Researcher: The target is the crossover junction endodeoxyribonuclease RusA from Kushneria konosiri: MEAPAREGGPMITLSMPYPPSTNRLWRSARTNGKTKVLSSDEAKRFYSHAAVAIAEQGARGRKLAGPIEMTVTLYPRNRAKFDIDNRLKSLLDAFTKSAVWIDDSQVQRITVERAEEIVKEGRCIVTISTIGERS

The starting binder is a nanobody: QVQLVETGGGLVQAGGSLRLSCAASGNISGILLRGWFRQAPGKQRELVAAIDINGITNYADSVKGRFTISRDNTKGSVYLQMNSLKPEDTAVYYCAAGAIMITPSDVPYWGRGTQVTVSS

A model of the two together, with the target as the first chain:
């Protein structure tokens, strides 16, 4: 039996719905006089659409193992200003929920950029690469 | 639908270089990943390199630092520059297109392949 002499750098690129900003993932509610934090309606819609997109593109349940690199290109829905880094949590959660990888702690590097193109409803392109041998 | 054609293969001495090209035609507007696989005699087809629509790349460990994948978005062509070639790089090289580059079964579109032979 020949040992694996060749190691691939697996790569997945997905078209994803536009992720909500981190400050729009949660809402407050009162229970017994205390503030309780719950998922927002915007977050729930995103996770539902994300799960469908991941499955339709064939990435659900891949359970990529080992260290991962992720690159996100955001296509905003309008020219309103926003911080490009505050939409990552929902993306990471979506990939974990759909078992694209095992756990988001595998992600060793994230690159995020904003595209100049405006897309109705917004969207993003996410590329996931497994990290092989260190350089 | 999508047709891929490789060119640039051939015979080269160890330590030499080759540049493979992959022309694409048909409806490529939904293709998010392009890549190269190779298959040596008696072995399974394996991923060599991939490049996404925005130019992000990944490489098999055995070729890192020696091979470079690139693309020309205007022409829809993808290239593999292979430097410092070794006899173990001898294989049929296949252009690939899709969205997932993990195993050959993930790839919906293939070229016919081009032979690369590296002599010692």
């Amino acid at each position: 039996m020949e040992a694996p002499a060749r190691e691939g750098g697996p790569m997945i690129t997905l078209s994803m719905p536009y992720p909500p900003s981190t400050n729009r993932l949660w809402r407050s509610a009162r229970t017994n006089g205390k503030t309780k934090v719950l998922s927002s309606d915007e977050a729930k819609r995103f996770y539902s659409h994300a799960a469908v997109a991941i499955a339709e593109q064939g990435a659900r349940g891949r359970k990529l193992a080992g260290p991962i690199e992720m690159t996100v290109t955001l296509y905003p829905r309008n020219r309103a200003k926003f911080d490009i880094d505050n939409r990552l949590k929902s993306l990471l959660d979506a990939f974990t929920k759909s078992a694209v990888w095992i756990d988001d702690s595998q992600v060793q590097r994230i690159t995020v950029e904003r595209a100049e193109e405006i897309v109705k409803e917004g969207r993003c392109i996410v590329t996931i690469s497994t990290i092989g041998e260190r350089s | 639908q999508v047709q891929l054609v490789e060119t640039g293969g051939g015979l080269v001495q160890a330590g030499g270089s080759l540049r493979l090209s992959c022309a694409a035609s048909g409806n490529i507007s939904g293709i998010l990943l392009r890549g190269w696989f190779r298959q040596a005699p008696g072995k399974q087809r394996e991923l060599v390199a991939a490049i996404d629509i925005n130019g992000i790349t990944n490489y098999a460990d055995s070729v890192k630092g020696r091979f470079t994948i690139s693309r020309d978005n205007t022409k829809g062509s993808v290239y593999l520059q292979m430097n410092s070639l070794k006899p173990e790089d001898t294989a049929v090289y296949y252009c690939a297109a899709g969205a997932i580059m993990i195993t050959p079964s993930d790839v919906p579109y293939w070229g016919r392949g081009t032979q690369v032979t590296v002599s010692s």

How does it sit on the target?

Modeller: Every structure and outcome here comes from computational prediction, not measurement. Numbering is sequential along each chain, with no antibody scheme.

The binder's CDR3 lies along a target strand, with Ala99 and Met101 hydrogen bonding, backbone to backbone, to target Thr13 and Met11. Binder Ile100 and Ile102 flank target Ile12, and binder Asp106 forms a salt bridge with target Arg62. Leu32 and Leu33 of CDR1 cover the same strand. In CDR2, Asp52 and Asn54 hydrogen bond to target Thr127 and Thr73, Ile56 rests on target Met11 and Thr71, and Asn58 bonds to the target backbone at Gly9, Pro10 and Thr130.

Researcher: How's binding affected by Asp106Asn in the binder?

Modeller: Negatively, in the prediction. The amide keeps roughly the shape of this CDR3 aspartate but lacks its charge, so the salt bridge with target Arg62 fades to a glancing contact. Binder Ile100 also loses touch with that arginine. The starting design remains the running best.

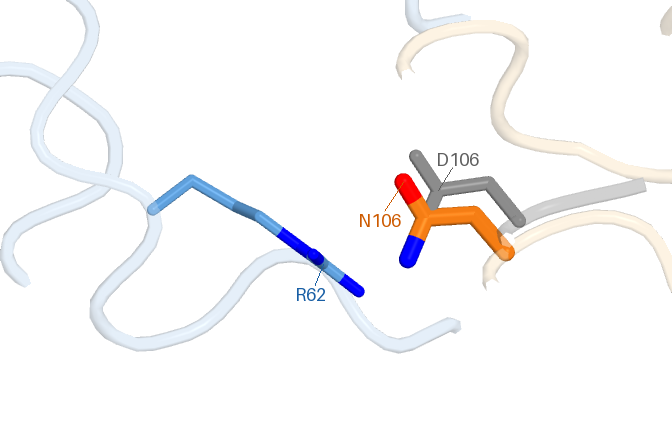
Asp106Asn beside target Arg62, with the old side chain gray, the new one orange and the target's residues blue. These views use one predicted model apiece and draw its polar contacts as dashes; the discussion ignores those that don't recur across predictions.

Researcher: Is Asp52Asn + Ile56Lys + Ala99Asn likely to make the binder stickier?

Modeller: No, predicted binding is about unchanged, and the mutations are not kept. Binder positions 52 and 99 retain their contacts, while Lys56 trades packing on target Thr71 for a salt bridge with target Glu69. The trade may be even, though the combination could hide offsetting effects.

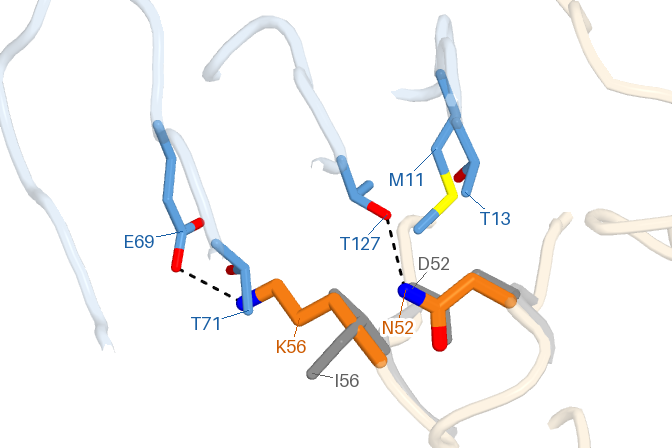
Ile56Lys and Asp52Asn with target Met11, Thr13, Glu69, Thr71 and Thr127.

Researcher: I'd welcome your opinion on whether Ile56His pushes affinity up or down.

Modeller: Up, as modelled. This CDR2 residue stays against target Thr71, leaves target Met11 and gains a hydrogen bond to target Glu113. A ring that can both pack and hydrogen bond plausibly suits this partly polar patch. The variant becomes the running best.

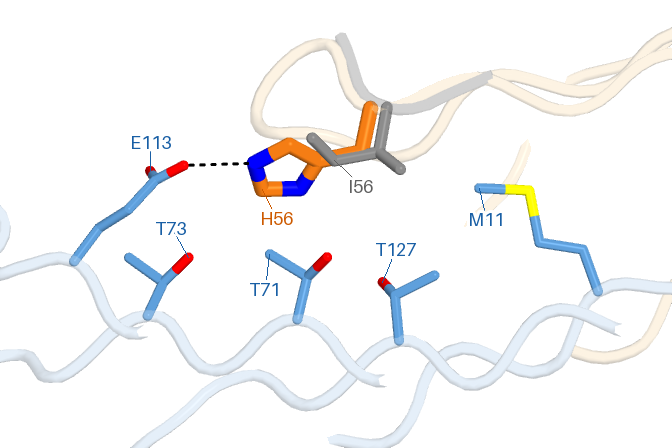
Ile56His with target Met11, Thr71 and Glu113.

Researcher: Describe the change in predicted affinity resulting from Asn58His.

Modeller: Predicted affinity falls sharply. The binder's asparagine bonds to the backbone of target Pro10 and Thr130 and lies against target Gly9 and Ser129, linking two stretches of chain. Histidine shifts to target Gly8, Gly9 and Met11, letting go of the second stretch. The ring probably cannot reproduce the amide's geometry, and Asn58 stays.

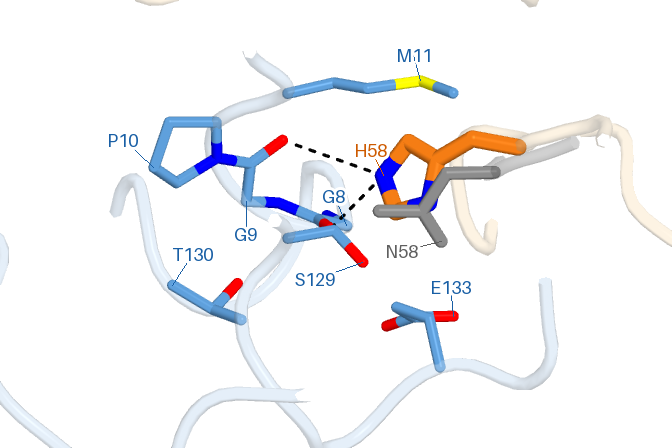
Asn58His with target Gly8, Gly9, Pro10, Met11, Ser129 and Thr130.

Researcher: Is Asp106Glu predicted to strengthen or weaken binding?

Modeller: Predicted to weaken it, so Asp106 stays. The salt bridge with target Arg62 survives, but binder Ile100 comes off that arginine, and binder Asp61 sits near the like-charged target Glu7. Taken with the asparagine result, this suggests that both the charge and the short reach of aspartate matter.

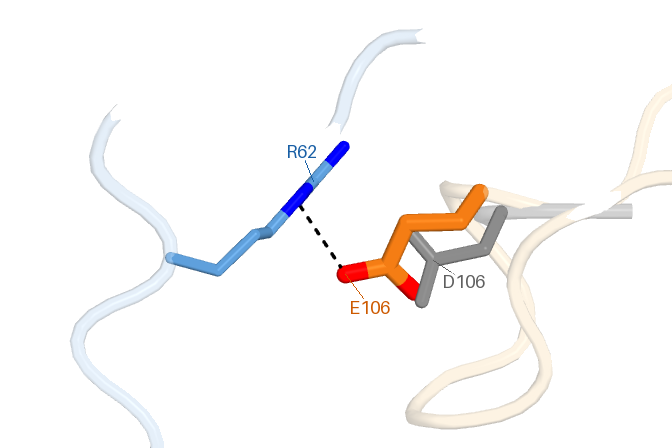
Asp106Glu beside target Arg62.

Researcher: How's binding affected by Asp52Glu?

Modeller: Very negatively, by the prediction, and the mutation is dropped. Binder Asp52 rests on target Thr13 and hydrogen bonds to target Thr127. With glutamate, the binder cannot be placed reliably, so there are no new contacts to read. Since asparagine keeps those contacts in the earlier combination, the extra length is the likely problem.

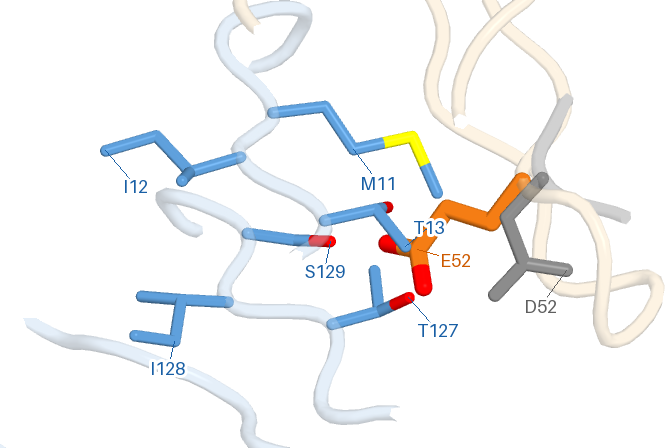
Asp52Glu laid onto the earlier design's pose, near target Met11, Thr13 and Thr127.

Researcher: Is Tyr59Thr likely to make the binder stickier toward the target?

Modeller: No, binding is expected to stay about the same. This CDR2 position loses its backbone hydrogen bond with target Gly9 and only grazes target Gly8 and Gly9. Neither that bond nor the ring seems essential here. The running best still carries only Ile56His.

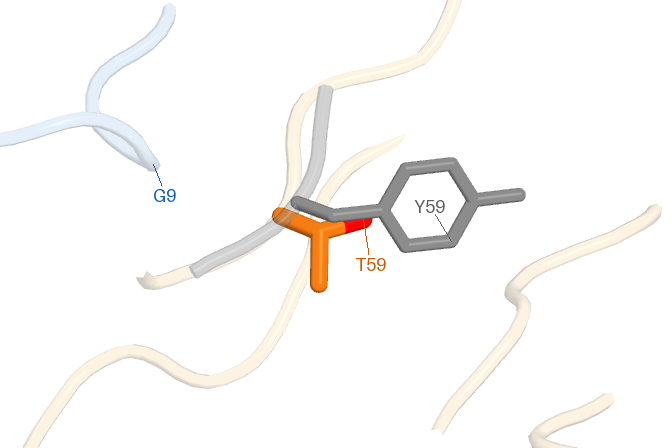
Tyr59Thr beside target Gly9.

Researcher: In your opinion, does Met101Ile push affinity up or down?

Modeller: Down, and the predicted drop is large. The backbone bond to target Met11 persists, but binder Ala50 comes away from that methionine, and binder Asn58 loses its packing on target Gly9 and its bond to target Thr130. A side chain that branches next to the backbone may shift how CDR3 sits, disturbing CDR2 in turn. The mutation is not kept.

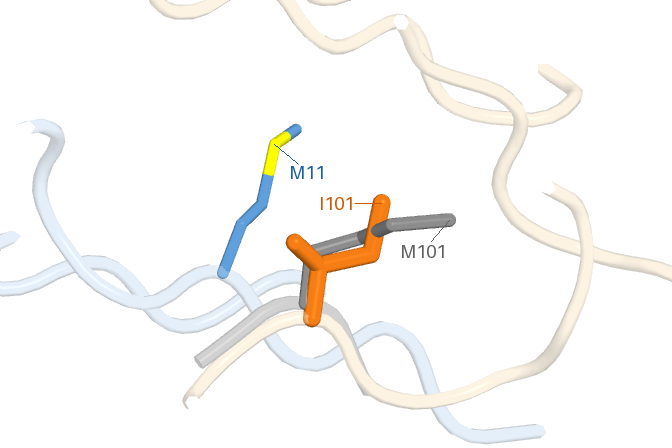
Met101Ile beside target Met11.

Researcher: Describe the change in predicted affinity from Asn54Phe + Tyr59Phe + Met101Phe.

Modeller: Predicted affinity rises, and all three join His56 in the running best. Binder position 54 exchanges hydrogen bonds to target Thr73 and Tyr75 for packing on target Thr73 and Ile125. Binder positions 59 and 101 keep their backbone bonds, while some packing elsewhere lapses, including that of binder Ile100 on target Arg62. Covering nonpolar surface with Phe54 is a plausible gain, but this trial cannot apportion the credit.

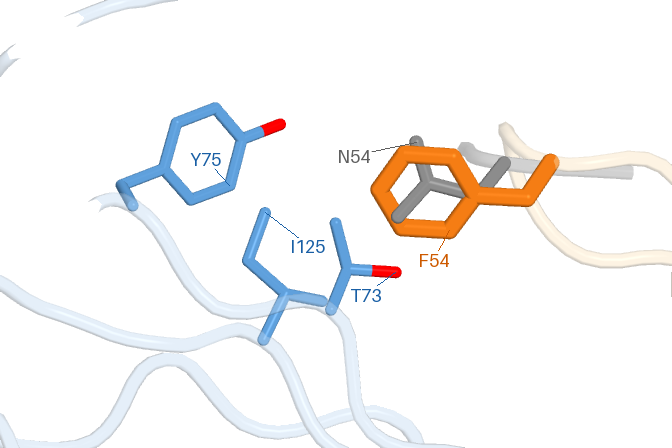
Asn54Phe with target Thr73, Tyr75 and Ile125.

Researcher: Is the Ile102Asn variant predicted to strengthen or weaken binding?

Modeller: Predicted to weaken it greatly. This CDR3 isoleucine nestles among target Ile12, Arg62 and Leu64, whereas asparagine lies only against target Pro10. The binder's framework Leu47 also leaves target Gly9 and Pro10. New packing elsewhere apparently cannot make up for vacating a largely hydrophobic site, and Ile102 stays.

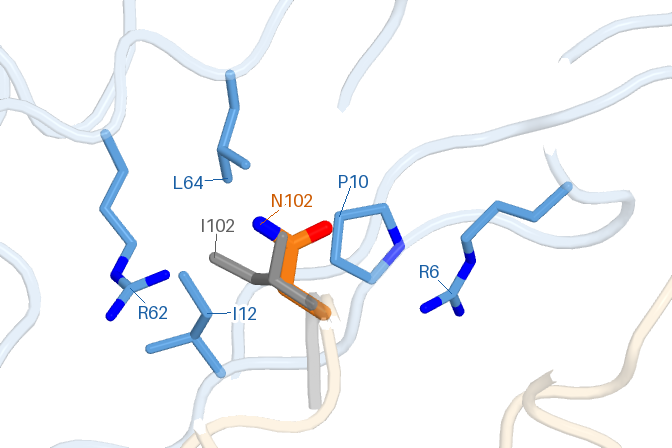
Ile102Asn with target Pro10, Ile12, Arg62 and Leu64.

Researcher: How's binding affected by His56Gln + Ile100Asp + Phe101Ser?

Modeller: Very negatively, as computed, so none is carried forward. In the running best, His56 touches target Thr71, Ile100 sits against target Ile12, Gly58 and Ala59, and Phe101 pairs with the backbone of target Met11. The variant has no dependable binding arrangement. Making this hydrophobic stretch of CDR3 polar could be responsible, but the mutations are not separated.

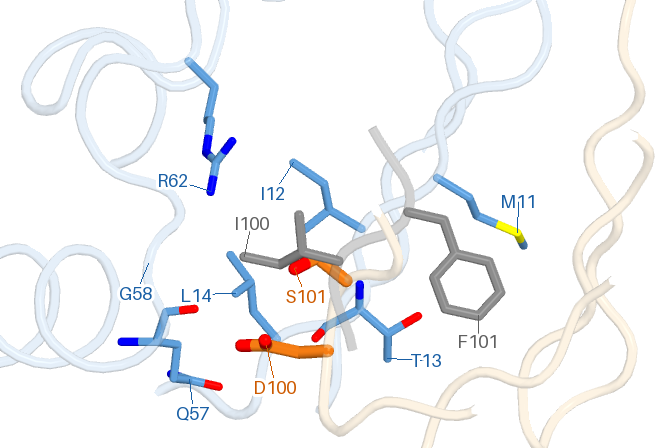
Ile100Asp and Phe101Ser laid onto the earlier design's pose, near target Met11, Ile12, Gly58 and Arg62.

Researcher: Is Ile102Gly likely to make the binder stickier?

Modeller: No, it is predicted to be far less sticky, and it is dropped. Glycine removes the side chain that meets target Ile12, Arg62 and Leu64, and the binder's position becomes uncertain. Lost hydrophobic packing and a more flexible CDR3 may both contribute.

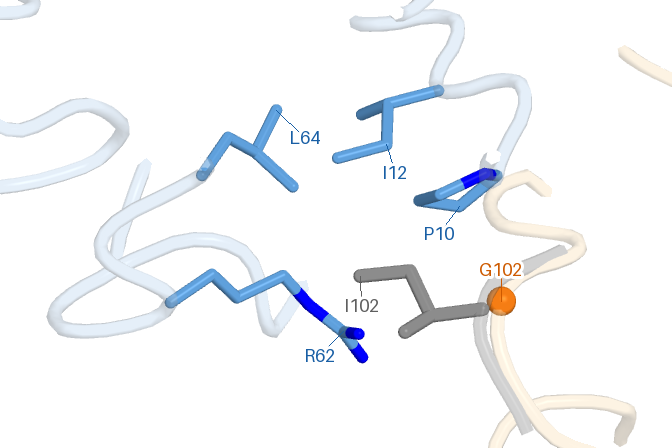
Ile102Gly with target Pro10, Ile12, Arg62 and Leu64.

Researcher: I'd welcome your view on whether Phe59Tyr + Ala99Arg + Ile100Ala moves affinity up or down.

Modeller: Down, in the prediction, leaving the running best unchanged. Binder Tyr59 lacks the backbone bond to target Gly9, while Arg99 keeps the one to target Thr13. Binder Ala100 still touches target Ile12 but no longer reaches target Gly58 and Ala59. That reduced coverage is a reasonable suspect, though it is not isolated.

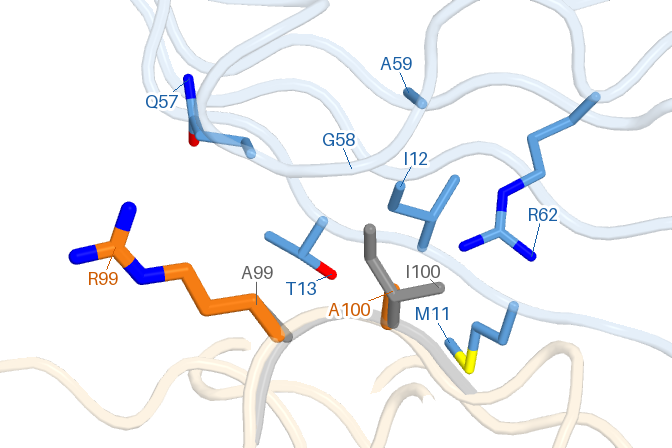
Ile100Ala and Ala99Arg with target Ile12, Thr13, Gln57, Gly58 and Ala59.

Researcher: Describe what Phe54Leu does to predicted affinity.

Modeller: Predicted affinity falls, so Phe54 stays. Leucine meets the same target residues, Thr73 and Ile125, and some packing even returns elsewhere, so the contacts don't explain the loss. Perhaps a broad, flat ring covers these strands better than a smaller, branched side chain.

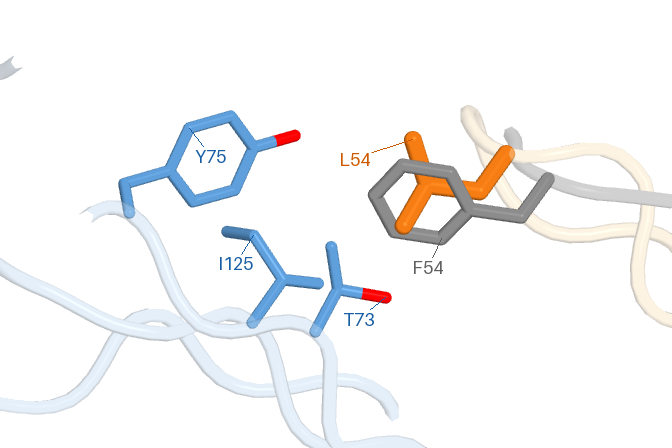
Phe54Leu with target Thr73, Tyr75 and Ile125.

Researcher: Is Leu33Thr + His56Phe + Asn58Leu predicted to strengthen or weaken binding?

Modeller: Predicted to weaken it severely, and the set is discarded. No trustworthy placement emerges, so only the old contacts offer clues. Binder Leu33 spans target Met11, Ile12 and Thr13, and threonine offers less nonpolar surface. Phenylalanine puts a larger ring where binder His56 meets target Thr71. Leucine lacks the amide that binder Asn58 presents to the target backbone. Any of these could contribute.

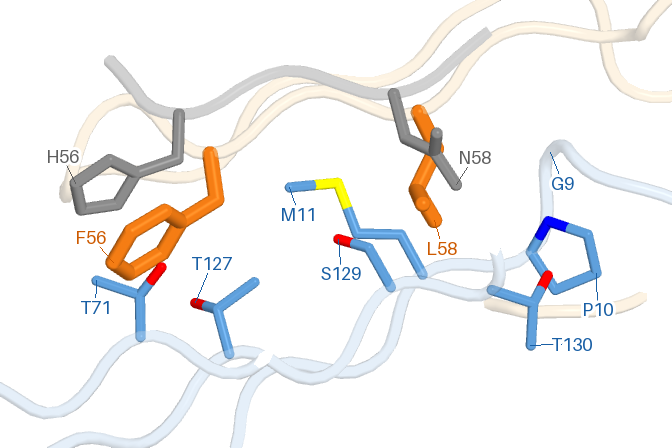
His56Phe and Asn58Leu laid onto the earlier design's pose, near target Gly9, Pro10, Thr71 and Thr130.

Researcher: How's binding affected by Phe101Asn?

Modeller: The predicted effect is strongly negative, so Phe101 stays. Its contact is a backbone bond with target Met11, which asparagine could in principle also make, yet the variant cannot be positioned with confidence. That contact alone doesn't explain it. Considering isoleucine too, I infer that this position prefers a large nonpolar side chain without a branch next to the backbone, perhaps to support the shape of CDR3.

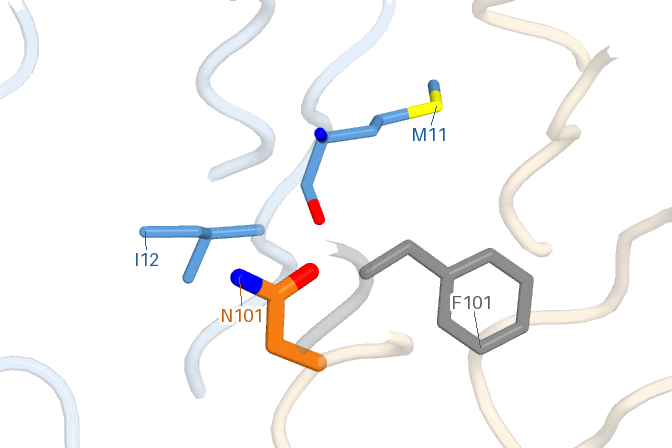
Phe101Asn laid onto the earlier design's pose, near target Met11 and Ile12.

Researcher: Is Ile102Asp likely to make the binder stickier toward the target?

Modeller: No, it is expected to be much less sticky, and it is not kept. Aspartate gains a salt bridge with target Arg62 and touches target Pro10, but abandons target Ile12 and Leu64. Binder Leu33 and Leu47 lose packing as well. As with asparagine and glycine, the missing hydrophobic bulk is the likely cause, and a matching charge does not replace it.

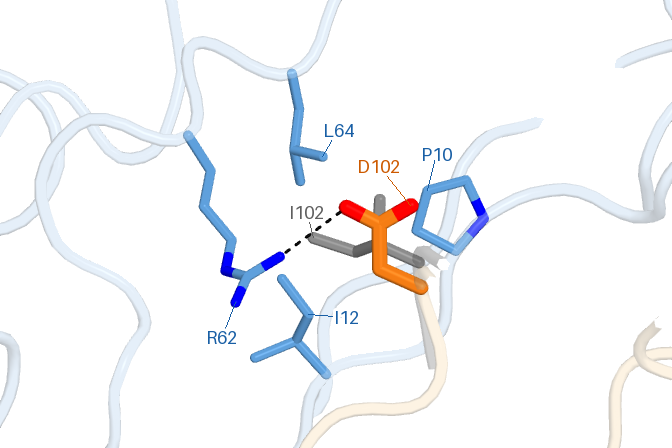
Ile102Asp with target Pro10, Ile12, Arg62 and Leu64.

Researcher: Would you say Phe54Asn + Ala99Arg + Ile100Ala pushes affinity up or down?

Modeller: Far down, as modelled, so the running best stands. Binder Asn54 recovers hydrogen bonds to target Thr73 and Tyr75 but leaves target Ile125, and Ala100 again falls short of target Gly58 and Ala59. New hydrogen bonds from binder Arg99 to target Gln57 and from binder His56 to target Glu113 do not rescue it. The drop exceeds that of the other trial with Ala99Arg + Ile100Ala, which fits a role for Phe54, although those variants also differ at position 59.

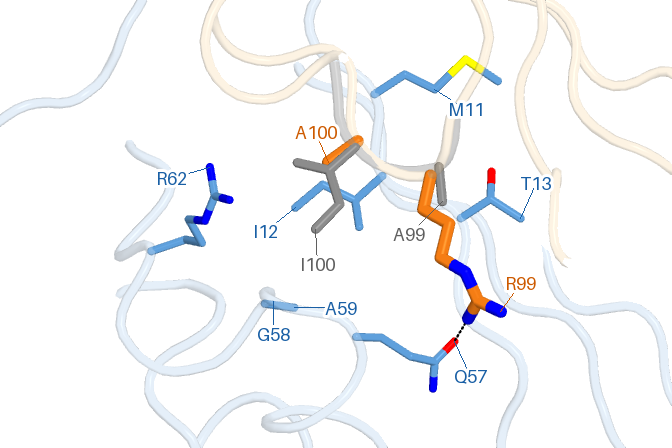
Ile100Ala and Ala99Arg with target Ile12, Thr13, Gln57, Gly58 and Ala59.

Researcher: Which design is best overall?

Modeller: The one carrying Asn54Phe + Ile56His + Tyr59Phe + Met101Phe. It is predicted to bind better than the starting design, with a confidently modelled interface. Its sequence is: QVQLVETGGGLVQAGGSLRLSCAASGNISGILLRGWFRQAPGKQRELVAAIDIFGHTNFADSVKGRFTISRDNTKGSVYLQMNSLKPEDTAVYYCAAGAIFITPSDVPYWGRGTQVTVSS

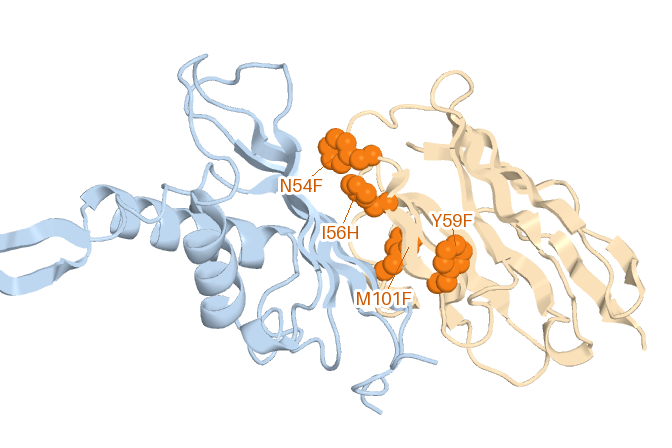
The whole final complex, with the target pale blue, the binder pale orange and the side chains that differ from the start as orange spheres.

Researcher: What does this target want from a binder?

Modeller: The predictions favor a CDR3 that pairs its backbone with the target strand from Met11 to Thr13 and surrounds it with hydrophobic side chains, alongside Leu32 and Leu33 of CDR1. Binder Ile102, against target Ile12, Arg62 and Leu64, is the clearest case. Binder position 101 suits phenylalanine or methionine, and Ile100 appears useful, though it is only changed in combinations.

In CDR2, they favor an aromatic ring at 54 over target Thr73 and Ile125, a short polar residue at 52 facing target Thr127, and asparagine at 58 to bridge the target backbone. Histidine is preferred to isoleucine at 56, against target Thr71, although its bond to target Glu113 is absent from the final design. Binder position 59 seems more tolerant, while position 106 does best with aspartate opposite target Arg62.

On the binder, the predictions argue against lengthening either Asp52 or Asp106, neutralizing Asp106, replacing the amide at 58, putting isoleucine at 101, and trading hydrophobic bulk at 101 or 102 for small or polar residues, even when the trade offers a new salt bridge.